# Mutating a minibinder against a phosphatase regulatory subunit

The target was serine/threonine-protein phosphatase 4 regulatory subunit 1-like.

Target sequence: MFAYAAIISIEPTVRAELMEQVPHIALFCQENRPSIPYAFSKFLLPIVVRYLADQNNQVRKTSQAALLALLEQELIERFDVETRVCPVLIELTAPDSNDDVKTEAVAVSGMLFFHSGKTRLIGGAH

Starting binder sequence: GREERAERYASLIRRFSRHLRRRRGPLSPELVEKMLRLLALIEIGREEDVEEAERILEEIVSQ

Folding the sequences together gives this model.
């Protein structure tokens, strides 16, 4: 028996499926770097980062898992983590963010610190 | 309808990923452009674009 796909928008289930495939696509980009330089950083990384703030819980969870896989497999450069991922996580921890999103962002930040060694998050609590 | 098109997108994402894992050989600039356009169509996810996305995937897998 085949499960029914989401009716209202193909975006949440499609967005989540894309995130599940990101580590495989990123590995392909790395293995073929001379032919496709910067493809991951230009096209895939912005999507992963954007989906960390997605309204849909499944999309957020799958993007977090994708980010973790990218870190574990060394498929994302330290410069990109520091300049593109960390600022978004800081923004998501802001006091006016949704409670679930804040909790998730804190957890992701902790995992990012563990995998990247000492990571300095840019921006400040005042 | 929308349900069918969402499933078609999910299916083509899985097919694209599977193809990339199996693919050997050099990538022409033309092939790279097709791959990047496919990713763009998937990210937008418009229902009217699914046939074009499927067509591009067939072109990719045939090379």
């Amino acid at each position: 028996m085949f499960a029914y796909a989401a009716i209202i928008s193909i975006e949440p289930t499609v967005r989540a499926e894309l995130m599940e495939q990101v580590p495989h696509i990123a590995l392909f980009c790395q293995e073929n770097r001379p032919s496709i330089p910067y493809a991951f950083s230009k096209f895939l990384l912005p999507i992963v980062v954007r989906y960390l703030a997605d309204q849909n819980n499944q999309v957020r969870k799958t993007s977090q898992a994708a980010l973790l896989a990218l870190l574990e497999q060394e498929l994302i450069e330290r410069f990109d983590v520091e300049t593109r991922v960390c600022p978004v996580l800081i923004e998501l921890t802001a006091p006016d963010s949704n409670d679930d999103v804040k909790t998730e962002a804190v957890a992701v930040s902790g995992m990012l610190f563990f995998h990247s060694g000492k990571t300095r998050l840019i921006g400040g609590a005042h | 309808g929308r349900e069918e098109r969402a499933e078609r997108y999910a299916s083509l994402i899985r097919r694209f990923s599977r193809h990339l894992r199996r693919r050997r050989g050099p990538l022409s600039p033309e092939l790279v452009e097709k791959m990047l356009r496919l990713l763009a169509l998937i990210e937008i996810g418009r229902e009217e674009d699914v046939e074009e996305a499927e067509r591009i995937l067939e072109e990719i897998v045939s090379q």

All structures and outcomes below were predicted by computation, and none was measured in an experiment.

## The two binding helices

The first mutant carried Leu20Val in binder helix 1, where the leucine lay against target Ile25 and Phe28. Compared with the starting design, the initial reference, it was predicted to be very harmful. The binder could no longer be placed reliably. Valine is shorter and less suited to a helix, so lost reach or local stability may have been responsible.

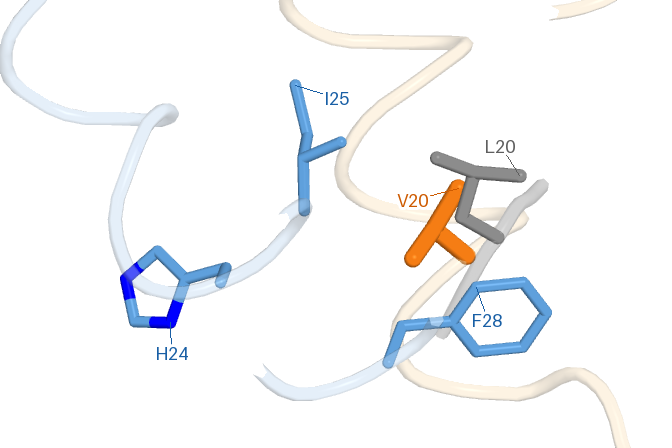
Leu20Val beside target His24, Ile25 and Phe28, with the old side chain in gray, the new one in orange and target residues in blue. In every panel, a dashed line is a polar contact in that particular model; only those that persist from model to model count as bonds in the text.

Glu43Phe, in helix 2, replaced a glutamate that touched target Ile47 and formed a salt bridge with target Arg50. This mutation was predicted to be harmful. The phenylalanine met target Leu18 and Ile47, and binder Arg2 reached target Ile10, but binder Phe16 and Arg23 lost target Ile25 and Phe28, respectively. The added hydrophobic contact apparently did not repay these losses and the missing salt bridge.

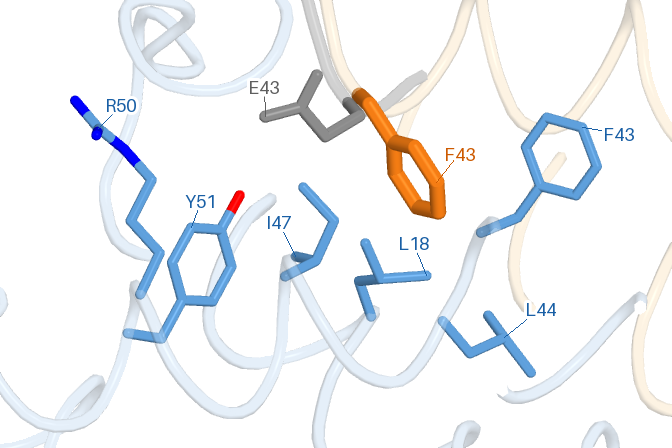
Glu43Phe with target Leu18, Ile47, Arg50 and Tyr51.

Glu3Met+Ala6Leu changed the start of helix 1, where Glu3 had no lasting partner on the target and Ala6 only grazed target Val14. The pair was predicted to be strongly harmful. No dependable binding arrangement emerged, leaving no contacts to explain the result and no way to apportion blame.

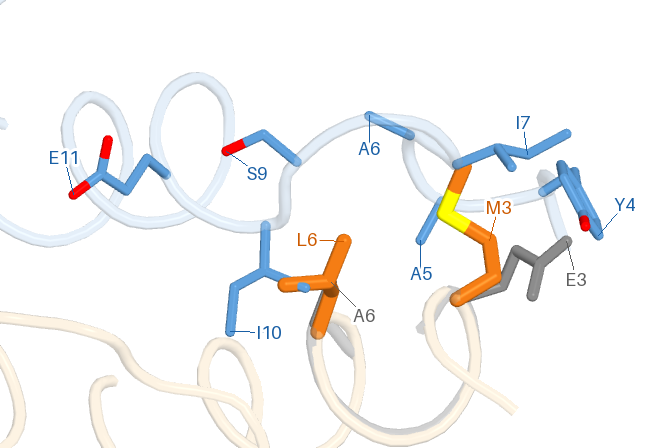
Glu3Met+Ala6Leu, laid onto the earlier design's pose, near target Tyr4 to Ile7 and Ser9 to Glu11.

Glu43Gln put an amide in place of the acid that sat against target Ile47 and paired with target Arg50. It was predicted to be very harmful, and the binder's placement became uncertain. Because glutamine is nearly the same size as glutamate, the result suggested that the negative charge mattered.

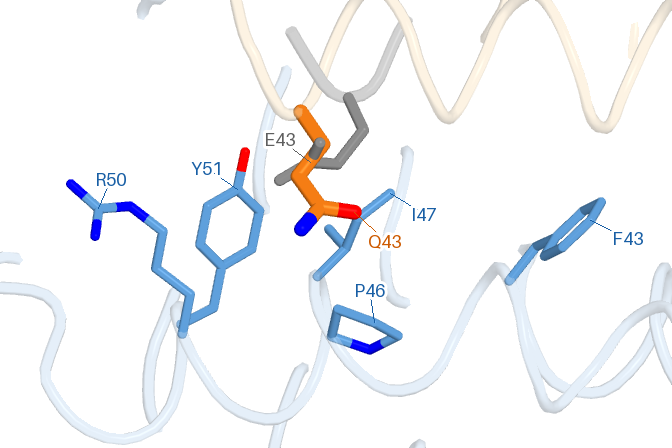
Glu43Gln with target Phe43, Ile47, Arg50 and Tyr51.

In helix 1, Tyr9Ile removed a ring that rested on target Val14. The predicted effect was severely harmful, with no well-defined complex. A compact, branched side chain may have been unable to cover the same surface, although no contacts were available to check this.

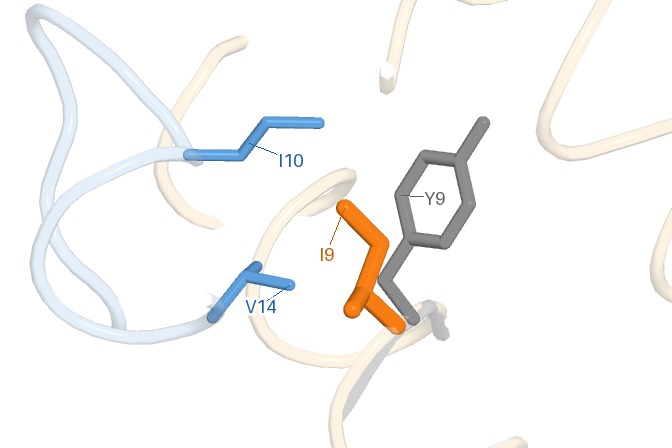
Tyr9Ile, laid onto the earlier design's pose, near target Ile10 and Val14.

## The connecting loop and helix 2

Leu27Val altered the loop between helices 1 and 2, where the leucine contacted target Phe28, Asn32, Ser35 and Ile36. The mutation was predicted to be helpful, and this mutant became the reference. Valine stayed against target Asn32 and Ser35, and its backbone formed a hydrogen bond to the latter. Elsewhere, binder Arg23 left target Phe28 and binder Ile42 left target Leu18. The smaller residue may have let the loop settle more comfortably despite the reduced packing.

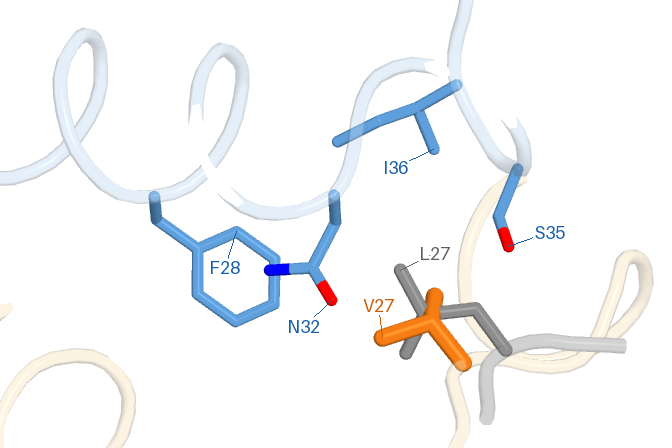
Leu27Val with target Phe28, Asn32, Ser35 and Ile36.

Leu36Val shortened a helix 2 side chain that leaned on target Phe43. This too was predicted to be helpful, and it joined Leu27Val in the reference. Valine kept the contact, and binder Glu43 gained a hydrogen bond to target Tyr51, while binder Val27 lost its packing and hydrogen bond with target Ser35. Less bulk possibly allowed helix 2 to sit closer to the target.

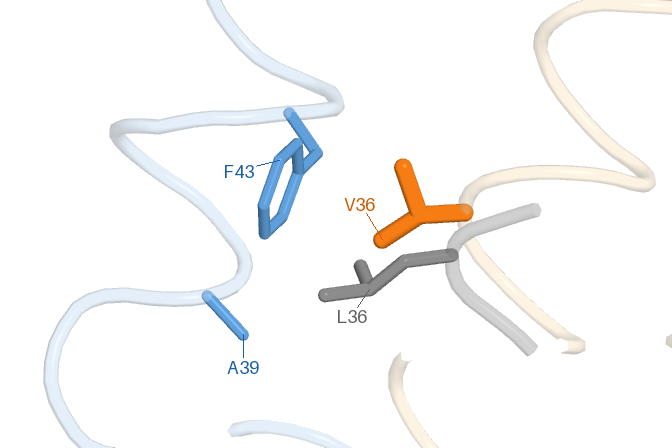
Leu36Val with target Ala39 and Phe43.

## Along the faces of helices 1 and 2

Ser17Arg replaced a helix 1 serine that touched and hydrogen-bonded to target Gln21. On this reference it was predicted to be very harmful. Arginine lay against target Gln21 and His24 without that hydrogen bond, and binder Arg21 lost its own packing and hydrogen bond with target His24. In this pose, the long side chain seemed to displace a useful neighbor.

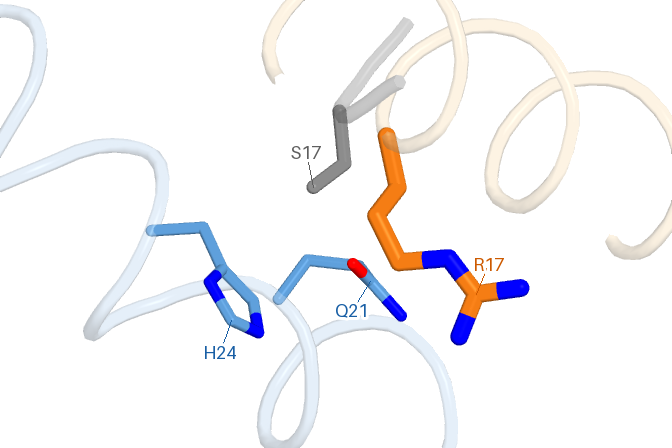
Ser17Arg with target Gln21 and His24.

Val32Thr introduced a hydroxyl early in helix 2, where the valine met target Ile36. The change was predicted to be highly harmful. Threonine touched target Ser35 and Ile36 and hydrogen-bonded to the backbone of that serine. Binder Val27 returned to target Ser35 at the expense of target Ile36, and binder Ile42 regained target Leu18, but binder Glu43 lost its bond to target Tyr51. That loss, or the cost of burying a polar group, may have outweighed the gains.

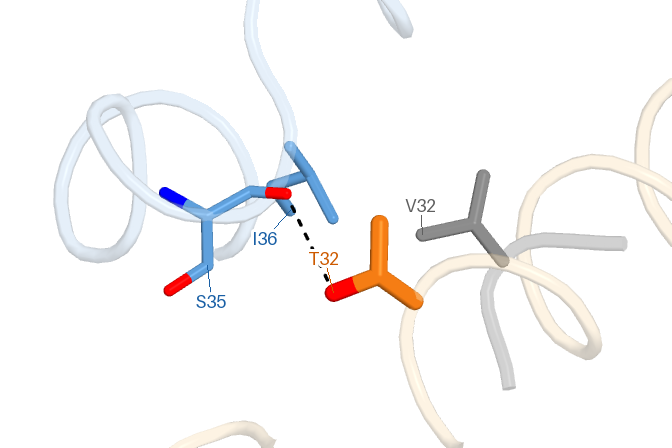
Val32Thr with target Ser35 and Ile36.

Ala6Glu changed a helix 1 alanine that by now rested on target Glu11. A strongly harmful effect was predicted. The new glutamate pressed close to the target's acid, and the bond from binder Glu43 to target Tyr51 disappeared. Repulsion between like charges was a plausible cause, at least with the binder in this orientation.

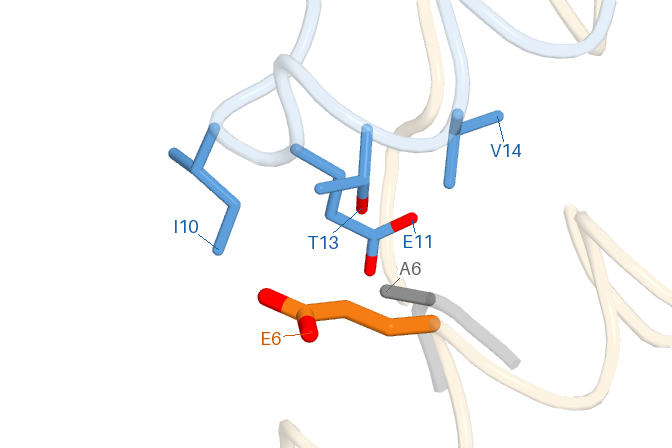
Ala6Glu with target Ile10, Glu11, Thr13 and Val14.

Val32Thr+Ala40Val changed both the valine against target Ile36 and a helix 2 alanine with no persistent target contact. Together they were predicted to be very harmful. Threonine again bonded to the backbone of target Ser35, and binder Val40 reached target Phe43. The binder shifted, bringing its Ile42 onto target Leu18, while its Arg2, Val27 and Glu43 lost their links to target Glu11, Ile36 and Tyr51, respectively. Ala40Val evidently did not rescue the threonine, and its own effect remained unknown.

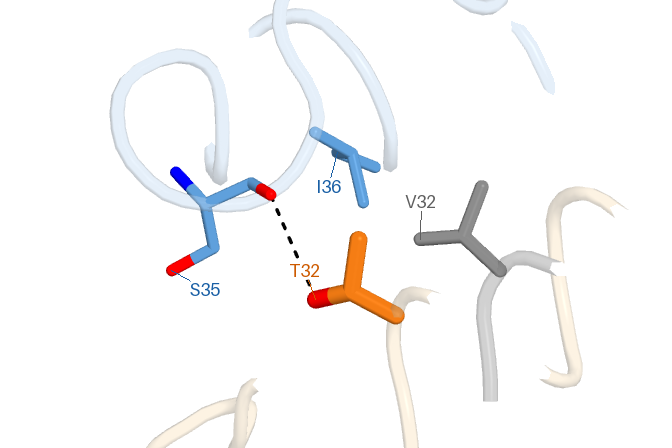
Val32Thr in the double mutant, with target Ser35 and Ile36.

Glu33Met+Glu43Asp altered two helix 2 glutamates. Glu33 had no steady partner, whereas Glu43 touched target Ile47, paired with target Arg50 and hydrogen-bonded to target Tyr51. The combination was predicted to be helpful and was carried into the reference. Methionine lay across target Ile36 and Phe43, while aspartate kept the glutamate's interactions and also packed against target Tyr51.

The pose moved as well. Binder Tyr9 traded target Val14 for target Ile8, binder Ser17 gained a hydrogen bond to target Glu17, and binder Arg2 and Ala6 left target Glu11. Wider hydrophobic coverage with the salt bridge intact could explain the benefit, but neither mutation was tried alone.

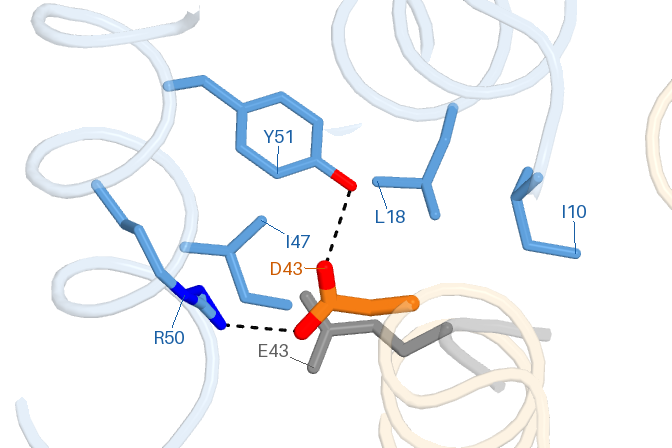
Glu43Asp in the double mutant, with target Ile47, Arg50 and Tyr51.

## Around target Glu11, Glu17 and Arg50

Ser17Arg was repeated on the new reference, where the serine hydrogen-bonded to target Glu17 and Gln21. This time it was predicted to be harmless but no improvement, so the reference stayed. Arginine touched both residues and formed a salt bridge with target Glu17, while binder Ile13 lost target Val14. The shifted pose apparently gave arginine an acidic partner that offset the serine's lost bonds.

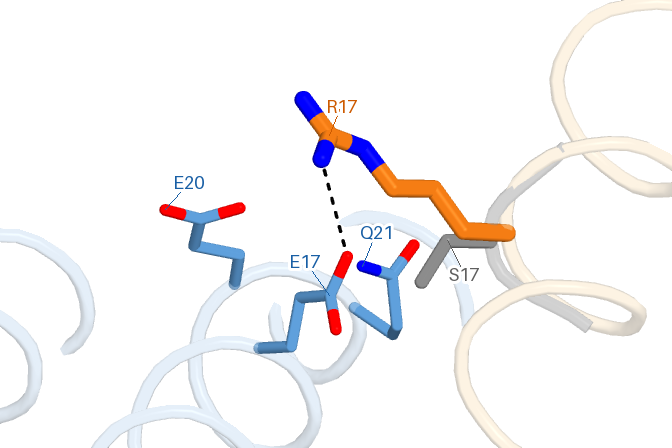
Ser17Arg with target Glu17, Glu20 and Gln21.

Ala6Glu was also repeated, with the alanine now only brushing target Ile8. It was predicted to be essentially neutral and was not kept. Glutamate contacted target Ile10 and Glu11 and hydrogen-bonded to the latter's backbone, though the like charges were still close. Binder Tyr9 left target Ile8, and binder Gly45 and Glu47 lost backbone bonds to target Ile8 and Ala6. Gains and losses may have roughly cancelled.

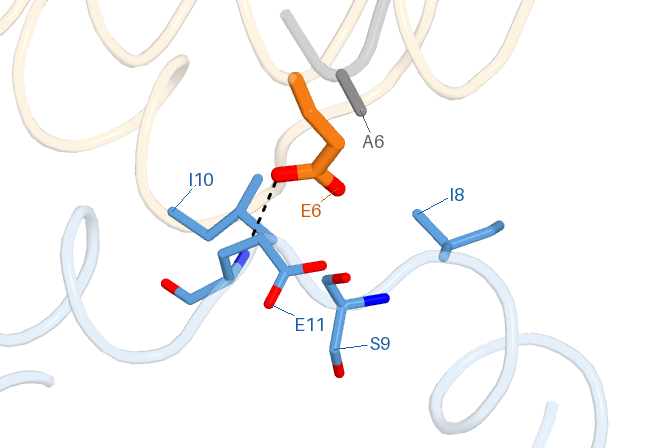
Ala6Glu with target Ile8, Ser9, Ile10 and Glu11.

Ser17His placed a ring where serine bonded to target Glu17 and Gln21. The mutation was predicted to be harmless, with no clear gain, and the reference was unchanged. Histidine touched both residues and kept the hydrogen bond to target Glu17, which probably made it an adequate substitute.

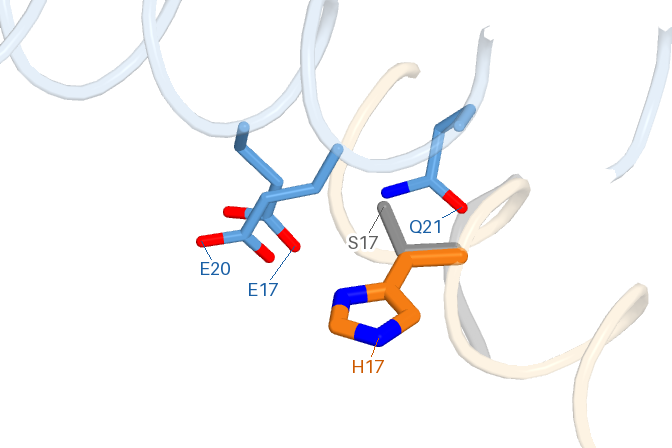
Ser17His with target Glu17, Glu20 and Gln21.

Asp43Ile exchanged the acid that engaged target Ile47, Arg50 and Tyr51 for a hydrophobic residue. It was predicted to be very harmful. Of those partners, isoleucine retained only Ile47. Helix 1 shifted back toward earlier contacts, with binder Tyr9 returning to target Val14 and binder Ser17 losing its bond to target Glu17. As with phenylalanine and glutamine here, the likely problem was the absence of a charge to pair with target Arg50.

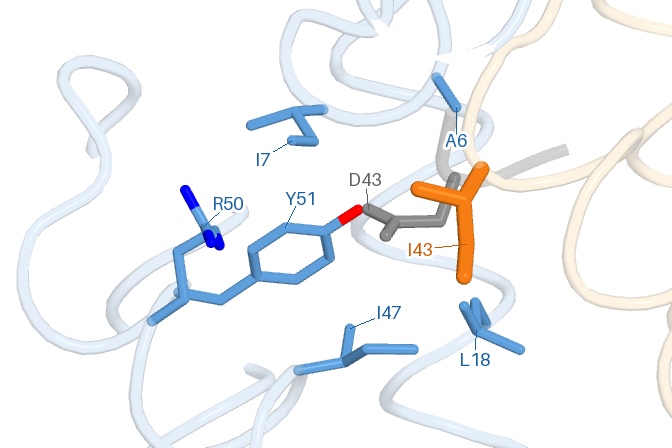
Asp43Ile with target Leu18, Ile47, Arg50 and Tyr51.

## The whole interface

The best design was Leu27Val+Glu33Met+Leu36Val+Glu43Asp. It was predicted to be far better than the start, and its interface was modelled with confidence.

Final binder sequence: GREERAERYASLIRRFSRHLRRRRGPVSPELVMKMVRLLALIDIGREEDVEEAERILEEIVSQ

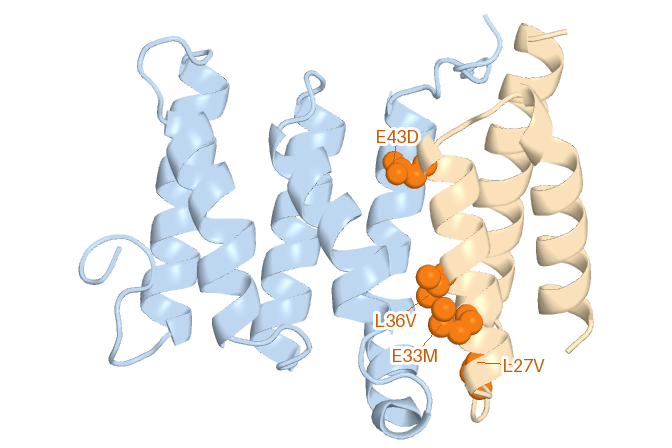
The final complex, with the target in pale blue, the binder in pale orange and side chains that differ from the start as orange spheres.

The predictions most clearly favored an acid at binder position 43, facing target Arg50 and Tyr51. Hydrophobic residues carried much of the remaining interface: binder Ile13, Phe16, Met35, Leu39 and Ile42 covered target Val14, Leu18, Ile25 and Phe28, although none was mutated. Binder Gly45 and Glu47 added backbone hydrogen bonds to the target's N-terminal loop.

On the binder, valine was favored over leucine at 27 and 36, and over threonine at 32, near target Phe28, Ile36 and Phe43. Met33 extended this patch, but was assessed only alongside Asp43. Binder positions 6 and 17 were safest as alanine and serine, with larger polar residues tolerated only in the final pose. The predictions argued against removing the charge at 43, adding a hydroxyl at 32, or trading binder Tyr9 or Leu20 for smaller, beta-branched residues.